The target is methylated-DNA--protein-cysteine methyltransferase from Coprinopsis.

Target sequence: MTALELTQFRYTPYNSKNRTKPTASTPLPSGSEEPLPTEPKPKRGQEEPHYPVGHQARKVYTTTSGKRLTPYQWKVYDFILRVPAGKVTTYRDVAQAIGGSARAAGTALSKNPFSPYVPCHRVITSDLSIGGFFGQKNEKGKSHPSIERKRALLAAEGVLFDGNGRLCKPDLVVQP

Starting minibinder sequence: QSIARIRAVARELLRGDPLTRPFRREIREALESGSPDYLRAVFYSARAAYRLHGRPTEIFDRYQ

The two are predicted to dock like this:
């Protein structure tokens, strides 16, 4: 197979700035289900995690373990949604932008129930180390499945880290 | 992993693996530079992508 696959059958790469999922919600069956033949629908097989954006939706939201999210968690998740695919930001940049500390931002990200739609994998340490993921730290000489998942998610967006876990291209760091 | 093996895997990945398409330019750059750290980045990133998608990873052990 060549590097350019014109026959990549059902492969649907993430497009444009989102690179993750097209839209945030599946419509409820309410919509205009009846009268006219529907226009061609968006691509099938795409499921979007529900990400509540309204005050009322957030007020009643609970995780699968029954926990509510704090106002600070919502601020962190809203902020990192602005980090485009193929770019990263740092825990320090999050804290500078929305308040709190880099550690507080990291804790909020480790509890993200919307991964990878809310792209907590795009947040790294200020020294350009890949950092932790979901409560696991990137330790020298150790390979943890969570860190490998972070590496894979970033690699799928063209963001690579060397064997020491350092970002290969520092120019990919942005402040959204 | 020896650099010779890592380089051979990187060259094979360039032959049209859909999972590495998003970073094929980086694979090519690593091969051209010969940088051991960059080649390792490509290798481990590709292996992580294979694991994430449930693909067999034997290609990463194939050379030696």
């Amino acid at each position: 197979m060549t590097a350019l696959e014109l026959t990549q059958f059902r492969y649907t790469p993430y497009n444009s700035k989102n690179r993750t999922k097209p839209t945030a919600s599946t419509p409820l069956p309410s919509g205009s289900e009846e009268p006219l033949p529907t226009e061609p629908k968006p691509k099938r097989g795409q499921e979007e995690p529900h990400y509540p954006v309204g005050h009322q939706a957030r007020k009643v939201y609970t995780t699968t373990s029954g926990k509510r999210l704090t106002p600070y968690q919502w601020k962190v998740y809203d902020f990192i949604l602005r980090v485009p695919a193929g770019k990263v930001t740092t825990y320090r940049d999050v804290a500078q932008a929305i308040g709190g500390s880099a550690r507080a931002a990291g804790t909020a990200l480790s509890k993200n129930p919307f991964s990878p739609y809310v792209p907590c994998h795009r947040v790294i340490t200020s020294d350009l180390s890949i950092g932790g993921f979901f409560g696991q730290k990137n330790e020298k000489g150790k390979s943890h499945p969570s860190i490998e998942r972070k590496r894979a998610l970033l690699a799928a967006e063209g963001v690579l880290f060397d064997g020491n876990g350092r970002l290969c291209k520092p120019d990919l760091v942005v402040q959204p | 992993q020896s650099i010779a093996r890592i380089r051979a895997v990187a060259r094979e990945l360039l032959r049209g693996d859909p999972l590495t398409r998003p970073f094929r330019r980086e694979i090519r750059e690593a091969l051209e530079s010969g940088s051991p750290d960059y080649l390792r980045a490509v290798f481990y990133s590709a292996r992580a992508a294979y694991r994430l998608h449930g693909r067999p990873t034997e290609i990463f052990d194939r050379y030696q």

All structures and binding changes described here are computational predictions, not experimental observations.

Relative to the starting design, which is the first parent, the E26D, Y38F, R47K mutant is predicted to bind worse. In the parent, E26 on helix 2 rests against target L160 and forms a salt bridge with target K169. On helix 3, Y38 meets target C168 and R47 makes no lasting contact. The mutant cannot be placed reliably. Aspartate's shorter reach or the missing tyrosine hydroxyl could matter, but the effects cannot be separated.

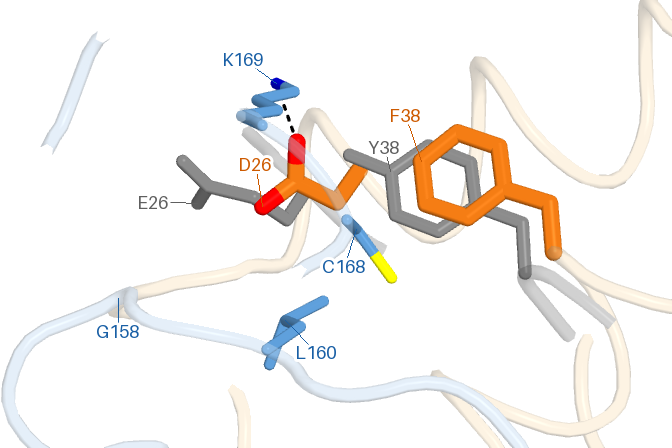
E26D and Y38F near target L160, C168 and K169, with old side chains gray, new ones orange and target residues blue. The close-ups each come from a single predicted structure, whose polar contacts are dashed; the description keeps to bonds found in a majority of the models.

Bearing R15F and F23V, the binder is expected to bind much less strongly, and its position becomes uncertain. R15 on helix 1 has no regular target partner, whereas F23 on helix 2 covers target A155 and L160. Valine may be too small for that hydrophobic patch, although R15F could also contribute.

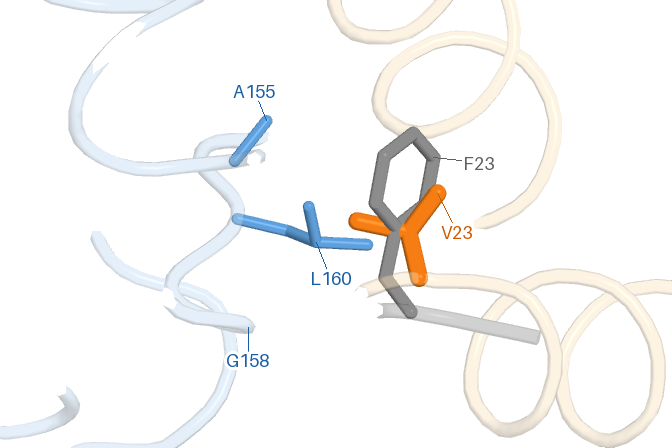
F23V, overlaid on the parent's pose, with target A155, G158 and L160.

The H53R substitution seems to hurt predicted binding badly. H53 on helix 3 has no persistent contact with the target, yet a longer, positively charged side chain here leaves no dependable model of the complex. The contacts do not explain the loss.

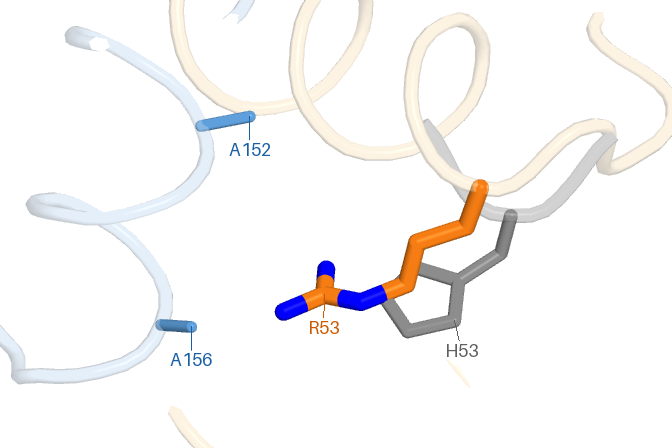
H53R, overlaid on the parent's pose, with target A152 and A156.

Together, A41L, V42I and A48E leave the binder's modelled hold much looser than the parent's. All lie on helix 3, where A41 meets target D162, V42 grazes target L160, and A48 sits against target R151 and A152. The mutant has no well-defined placement. Enlarging either alanine could push the helix away from the target, though no single substitution can be blamed.

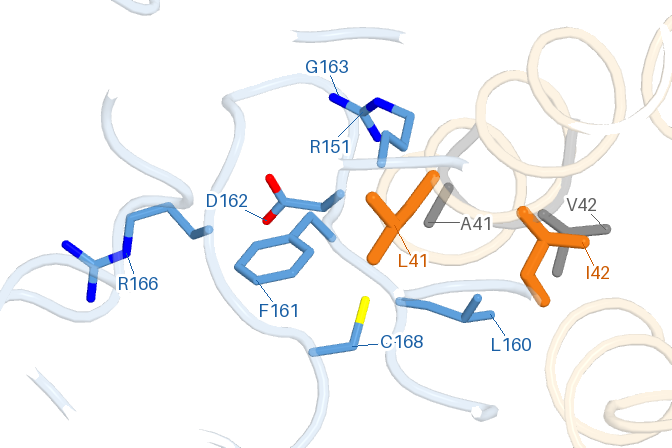
A41L and V42I, overlaid on the parent's pose, with target L160, F161, D162 and G163.

Relative to the parent, A41M alone is predicted to bind far worse. The alanine fits against target D162, while methionine yields no trustworthy arrangement. This suggests that helix 3 approaches the target loop too closely here for a long side chain, even a flexible one.

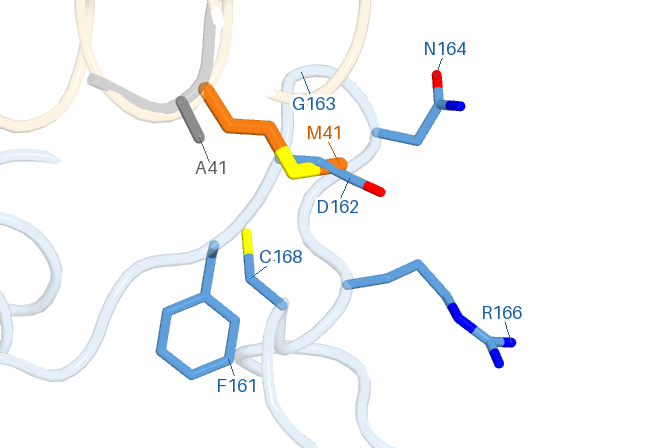
A41M, overlaid on the parent's pose, with target F161, D162, G163 and C168.

With E26M and A41G, the binder is computed to bind much less strongly, and its location is unresolved. Methionine cannot reproduce the salt bridge from E26 to target K169. Glycine removes the methyl group that meets target D162 and also tends to destabilize helices. Either substitution may be responsible.

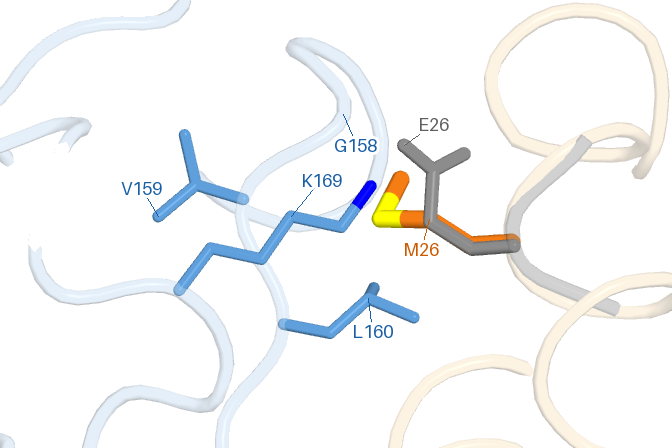
E26M, overlaid on the parent's pose, with target G158, L160 and K169.

The combination of L14V, S45T and A48R appears very damaging to predicted binding. L14 on helix 1 has no stable target contact, S45 on helix 3 skims target R151, A155, L160 and F161, and A48 lies against target R151 and A152. No convincing complex emerges. Mutants with either charge at position 48 have now fared badly, which hints at limited room, although both carry other substitutions.

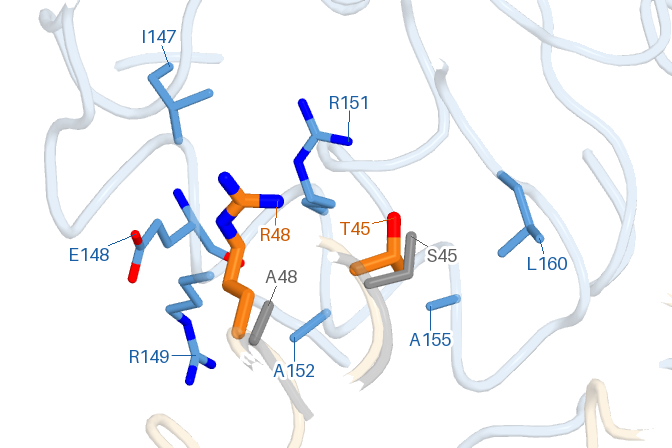
A48R and S45T, overlaid on the parent's pose, with target E148, R151, A152 and A155.

L14Y makes the predicted hold on the target much tighter, and this mutant becomes the parent. Neither leucine nor tyrosine at this helix 1 position touches the target consistently, so the contacts offer no explanation. The larger ring might support the binder's own fold, but that is conjecture.

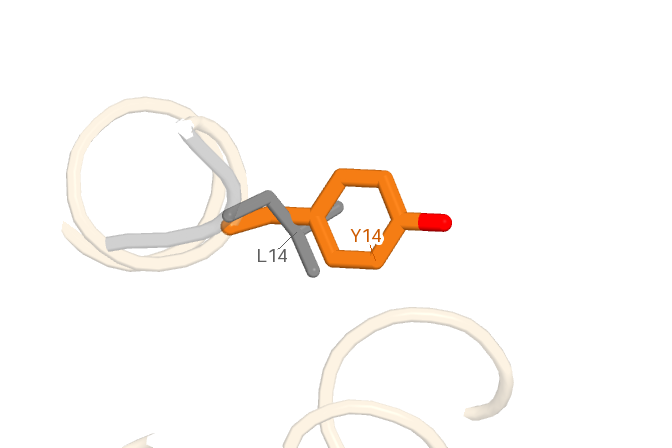
L14Y, with no target residue close enough to be drawn.

Against this new parent, D37W is expected to bind far worse. D37 on helix 3 lies near target D162, a potentially repulsive pairing of acids. Tryptophan removes that charge, yet the binder no longer settles into a clear position. The ring may be too bulky, or the aspartate may help stabilize the start of its helix.

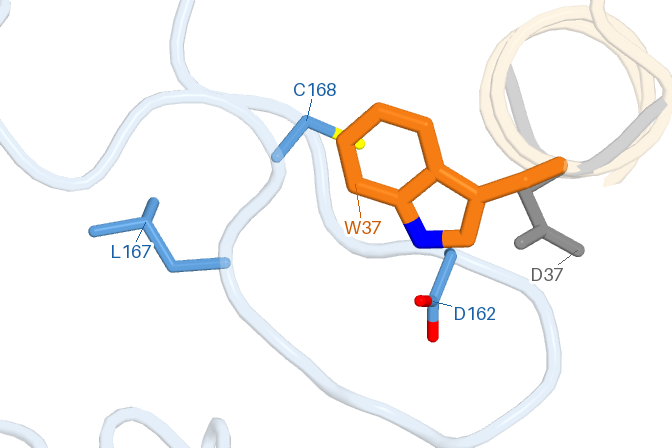
D37W, overlaid on the parent's pose, with target D162, L167 and C168.

Carrying F23L and R40Q, the binder grips the target much less strongly in the prediction. L23 still meets target A155 but loses the contact F23 has with target L160, and binder P22 no longer rests on target A156. Position 40 has no regular partner before or after. Leucine plausibly spans too little of the patch, though its effect is not isolated.

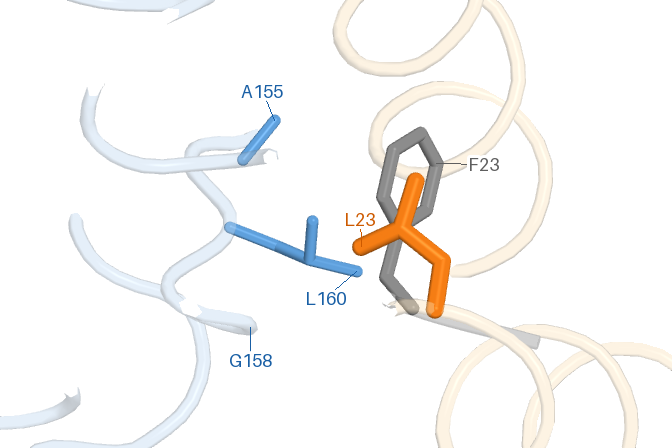
F23L with target A155, G158 and L160.

Pairing E26P with Y44D seems to hurt modelled binding severely, leaving the binder's placement in doubt. Proline gives up the salt bridge from E26 to target K169 and is likely to distort helix 2. On helix 3, aspartate replaces a broad ring that lies against target R151 and G163. Both are credible causes.

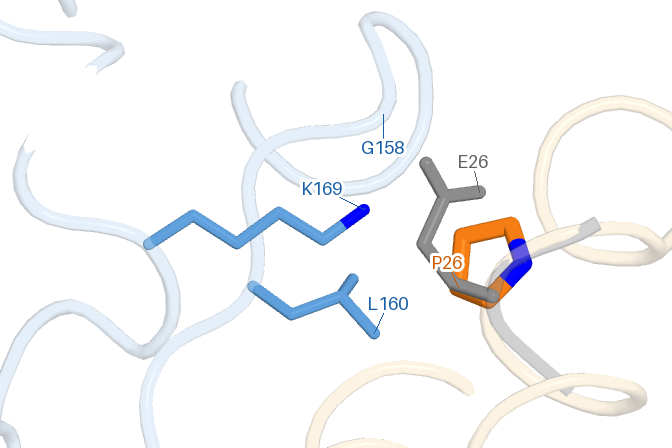
E26P, overlaid on the parent's pose, with target G158, L160 and K169.

E26Q leaves the computed hold about as it was, and the parent is retained. The binder repositions, and Q26 keeps the contact with target L160 while trading the salt bridge to target K169 for a hydrogen bond to the backbone of target G158. The negative charge therefore looks dispensable when a polar side chain of similar length takes its place.

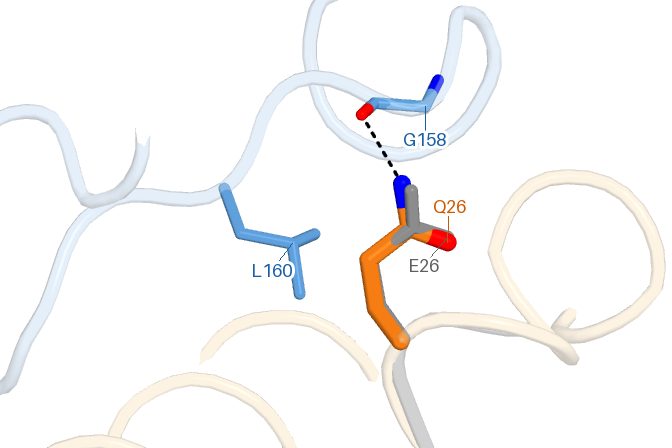
E26Q with target G158 and L160, the parent overlaid on the mutant's pose.

Compared with the parent, the E26F, Y44E mutant is predicted to bind far worse and has no reliable placement. Phenylalanine can make neither glutamate's salt bridge to target K169 nor glutamine's hydrogen bond. Meanwhile, an acid again replaces the ring that meets target R151 and G163. How the loss divides between them is unknown.

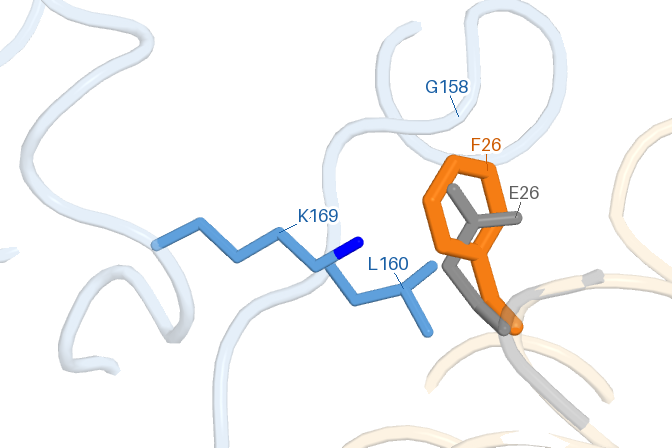
E26F, overlaid on the parent's pose, with target G158, L160 and K169.

Bearing only F23W, the binder is expected to bind much less strongly. The F23 contacts with target A155 and L160 give way to an ill-defined complex. Since the mutants with valine or leucine also fare badly, this site seems to depend on a close match of shape rather than on hydrophobicity alone.

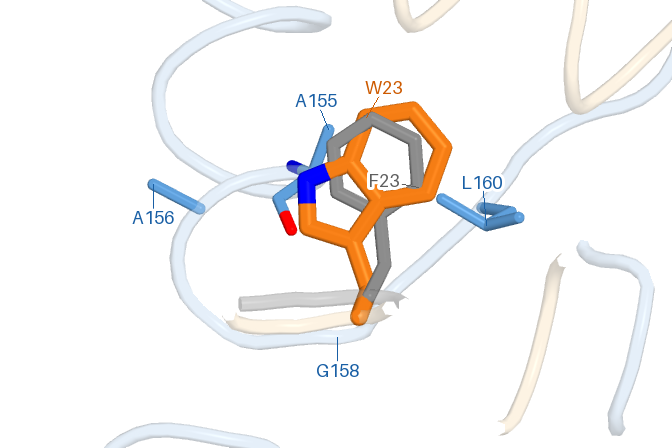
F23W, overlaid on the parent's pose, with target A155, A156, G158 and L160.

The set V42I, A49L and I59L seems to help predicted binding, and all three pass into the next parent. On helix 3, A49 only brushes target A152, whereas L49 nestles against both A152 and A156. I42, like the valine, just grazes target L160, and position 59 on helix 4 still has no lasting contact. As the binder shifts, its E26 gains nonpolar contact with target K169, its D37 moves away from target D162, and its R51 loses a salt bridge to target E148. Leucine covering the small target alanines is the most visible explanation, but is not tested alone.

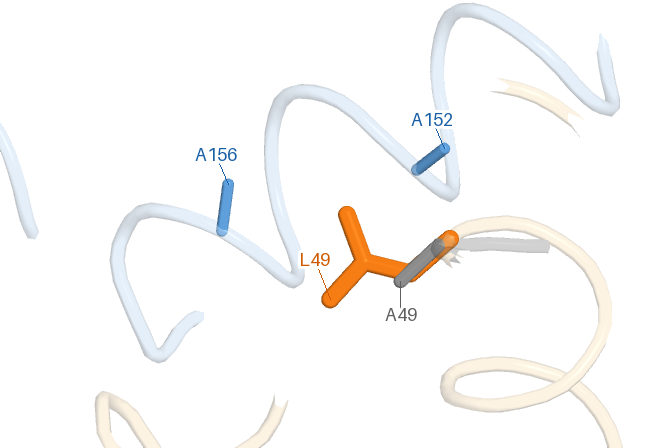
A49L with target A152 and A156, the parent overlaid on the mutant's pose.

D17L with I27V tightens the modelled hold further, and this mutant becomes the parent. Neither position 17, in a loop, nor position 27, on helix 2, contacts the target consistently before or after. The binder does resettle, with its T20 now touching target A156 and hydrogen bonding to that residue's backbone, and its P22 moving from A156 to target E157. Binder A41 leaves target D162, and binder E26 loses its nonpolar contact with target K169. The benefit is presumably indirect, perhaps through the loop carrying T20.

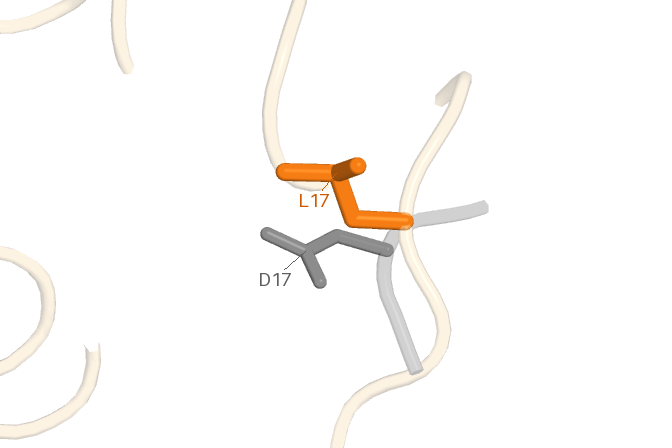
D17L, the parent overlaid on the mutant's pose, with no target residue close enough to be drawn.

Relative to that parent, the F23V, E29D, Y44F mutant is predicted to bind far worse, with no dependable position on the target. Valine again shrinks the side chain covering target A155 and L160. Aspartate shortens E29, which reaches from helix 2 to form a salt bridge with target K169, and Y44, against target G163, loses its hydroxyl. F23V is a recurring suspect but never appears alone.

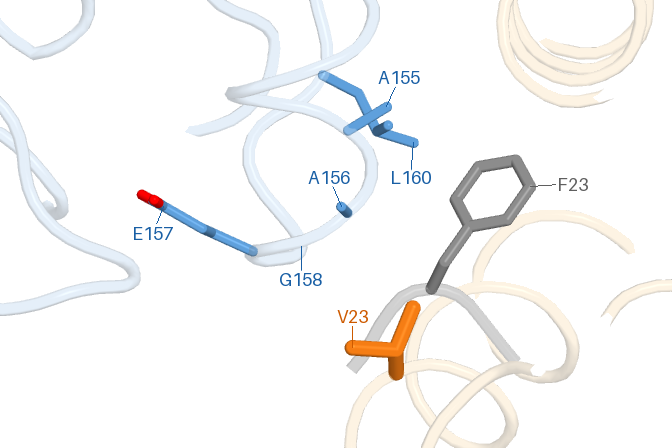
F23V, overlaid on the parent's pose, with target A155, G158 and L160.

With T20N, F23Y and L49V, the binder is computed to bind much less strongly. N20 preserves the contact and backbone hydrogen bond with target A156, and Y23 still covers target A155 and L160. V49, however, reaches only target A152, where the parent's leucine also meets A155 and A156. The binder shifts, and new contacts from its Y44, A48 and R51 to target R151, E148 and S143, respectively, do not compensate. Lost hydrophobic coverage is a plausible cause, though the added hydroxyl at position 23 or the asparagine may also cost something.

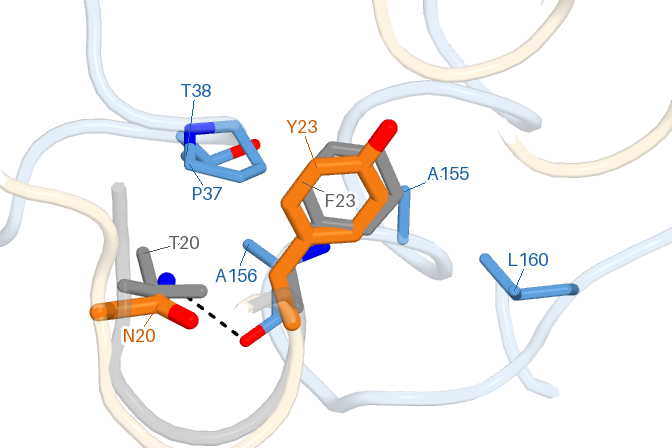
T20N and F23Y with target A155, A156 and L160, the parent overlaid on the mutant's pose.

The best design overall carries L14Y, D17L, I27V, V42I, A49L and I59L. It is predicted to bind far better than the starting design, with a confidently modelled interface.

Final sequence: QSIARIRAVARELYRGLPLTRPFRREVREALESGSPDYLRAIFYSARALYRLHGRPTELFDRYQ

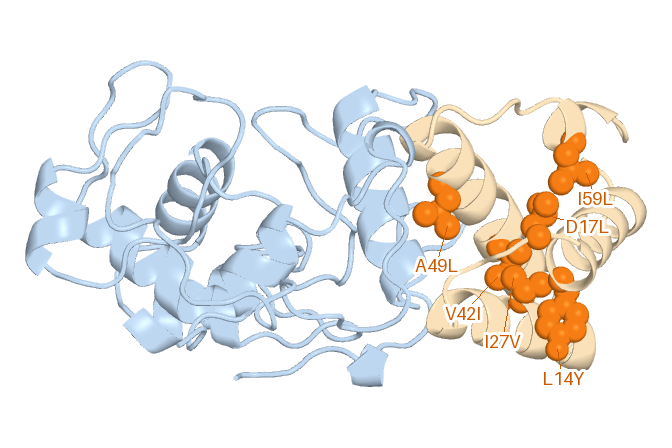
The final complex, with the target pale blue, the binder pale orange and side chains that differ from the start as orange spheres.

The predictions favor a binder that covers the target's A152, A155, A156 and L160 with closely fitting hydrophobic side chains. Phenylalanine suits binder position 23, and leucine appears to suit position 49. Binder Y38, A41 and I42 gather around target L160, while Y44 meets target G163 and L52 meets target R149 and A152. Alanine remains the best-supported choice at binder positions 41 and 48.

Around that patch, the favored design uses polar groups: binder T20 bonds to the backbone of target A156, and binder E26, E29 and Y38 engage target K169. Glutamine serves about as well as glutamate at position 26. Y14 is worth keeping despite its lack of target contact, as is the L17 and V27 pair.

The predictions argue most directly against the binder substitutions F23W, A41M, D37W and H53R, each very costly alone. With less certainty, they also disfavor other replacements of F23, a charged residue at 48, an acid at 44, valine at 49, and a shorter or nonpolar side chain at 26.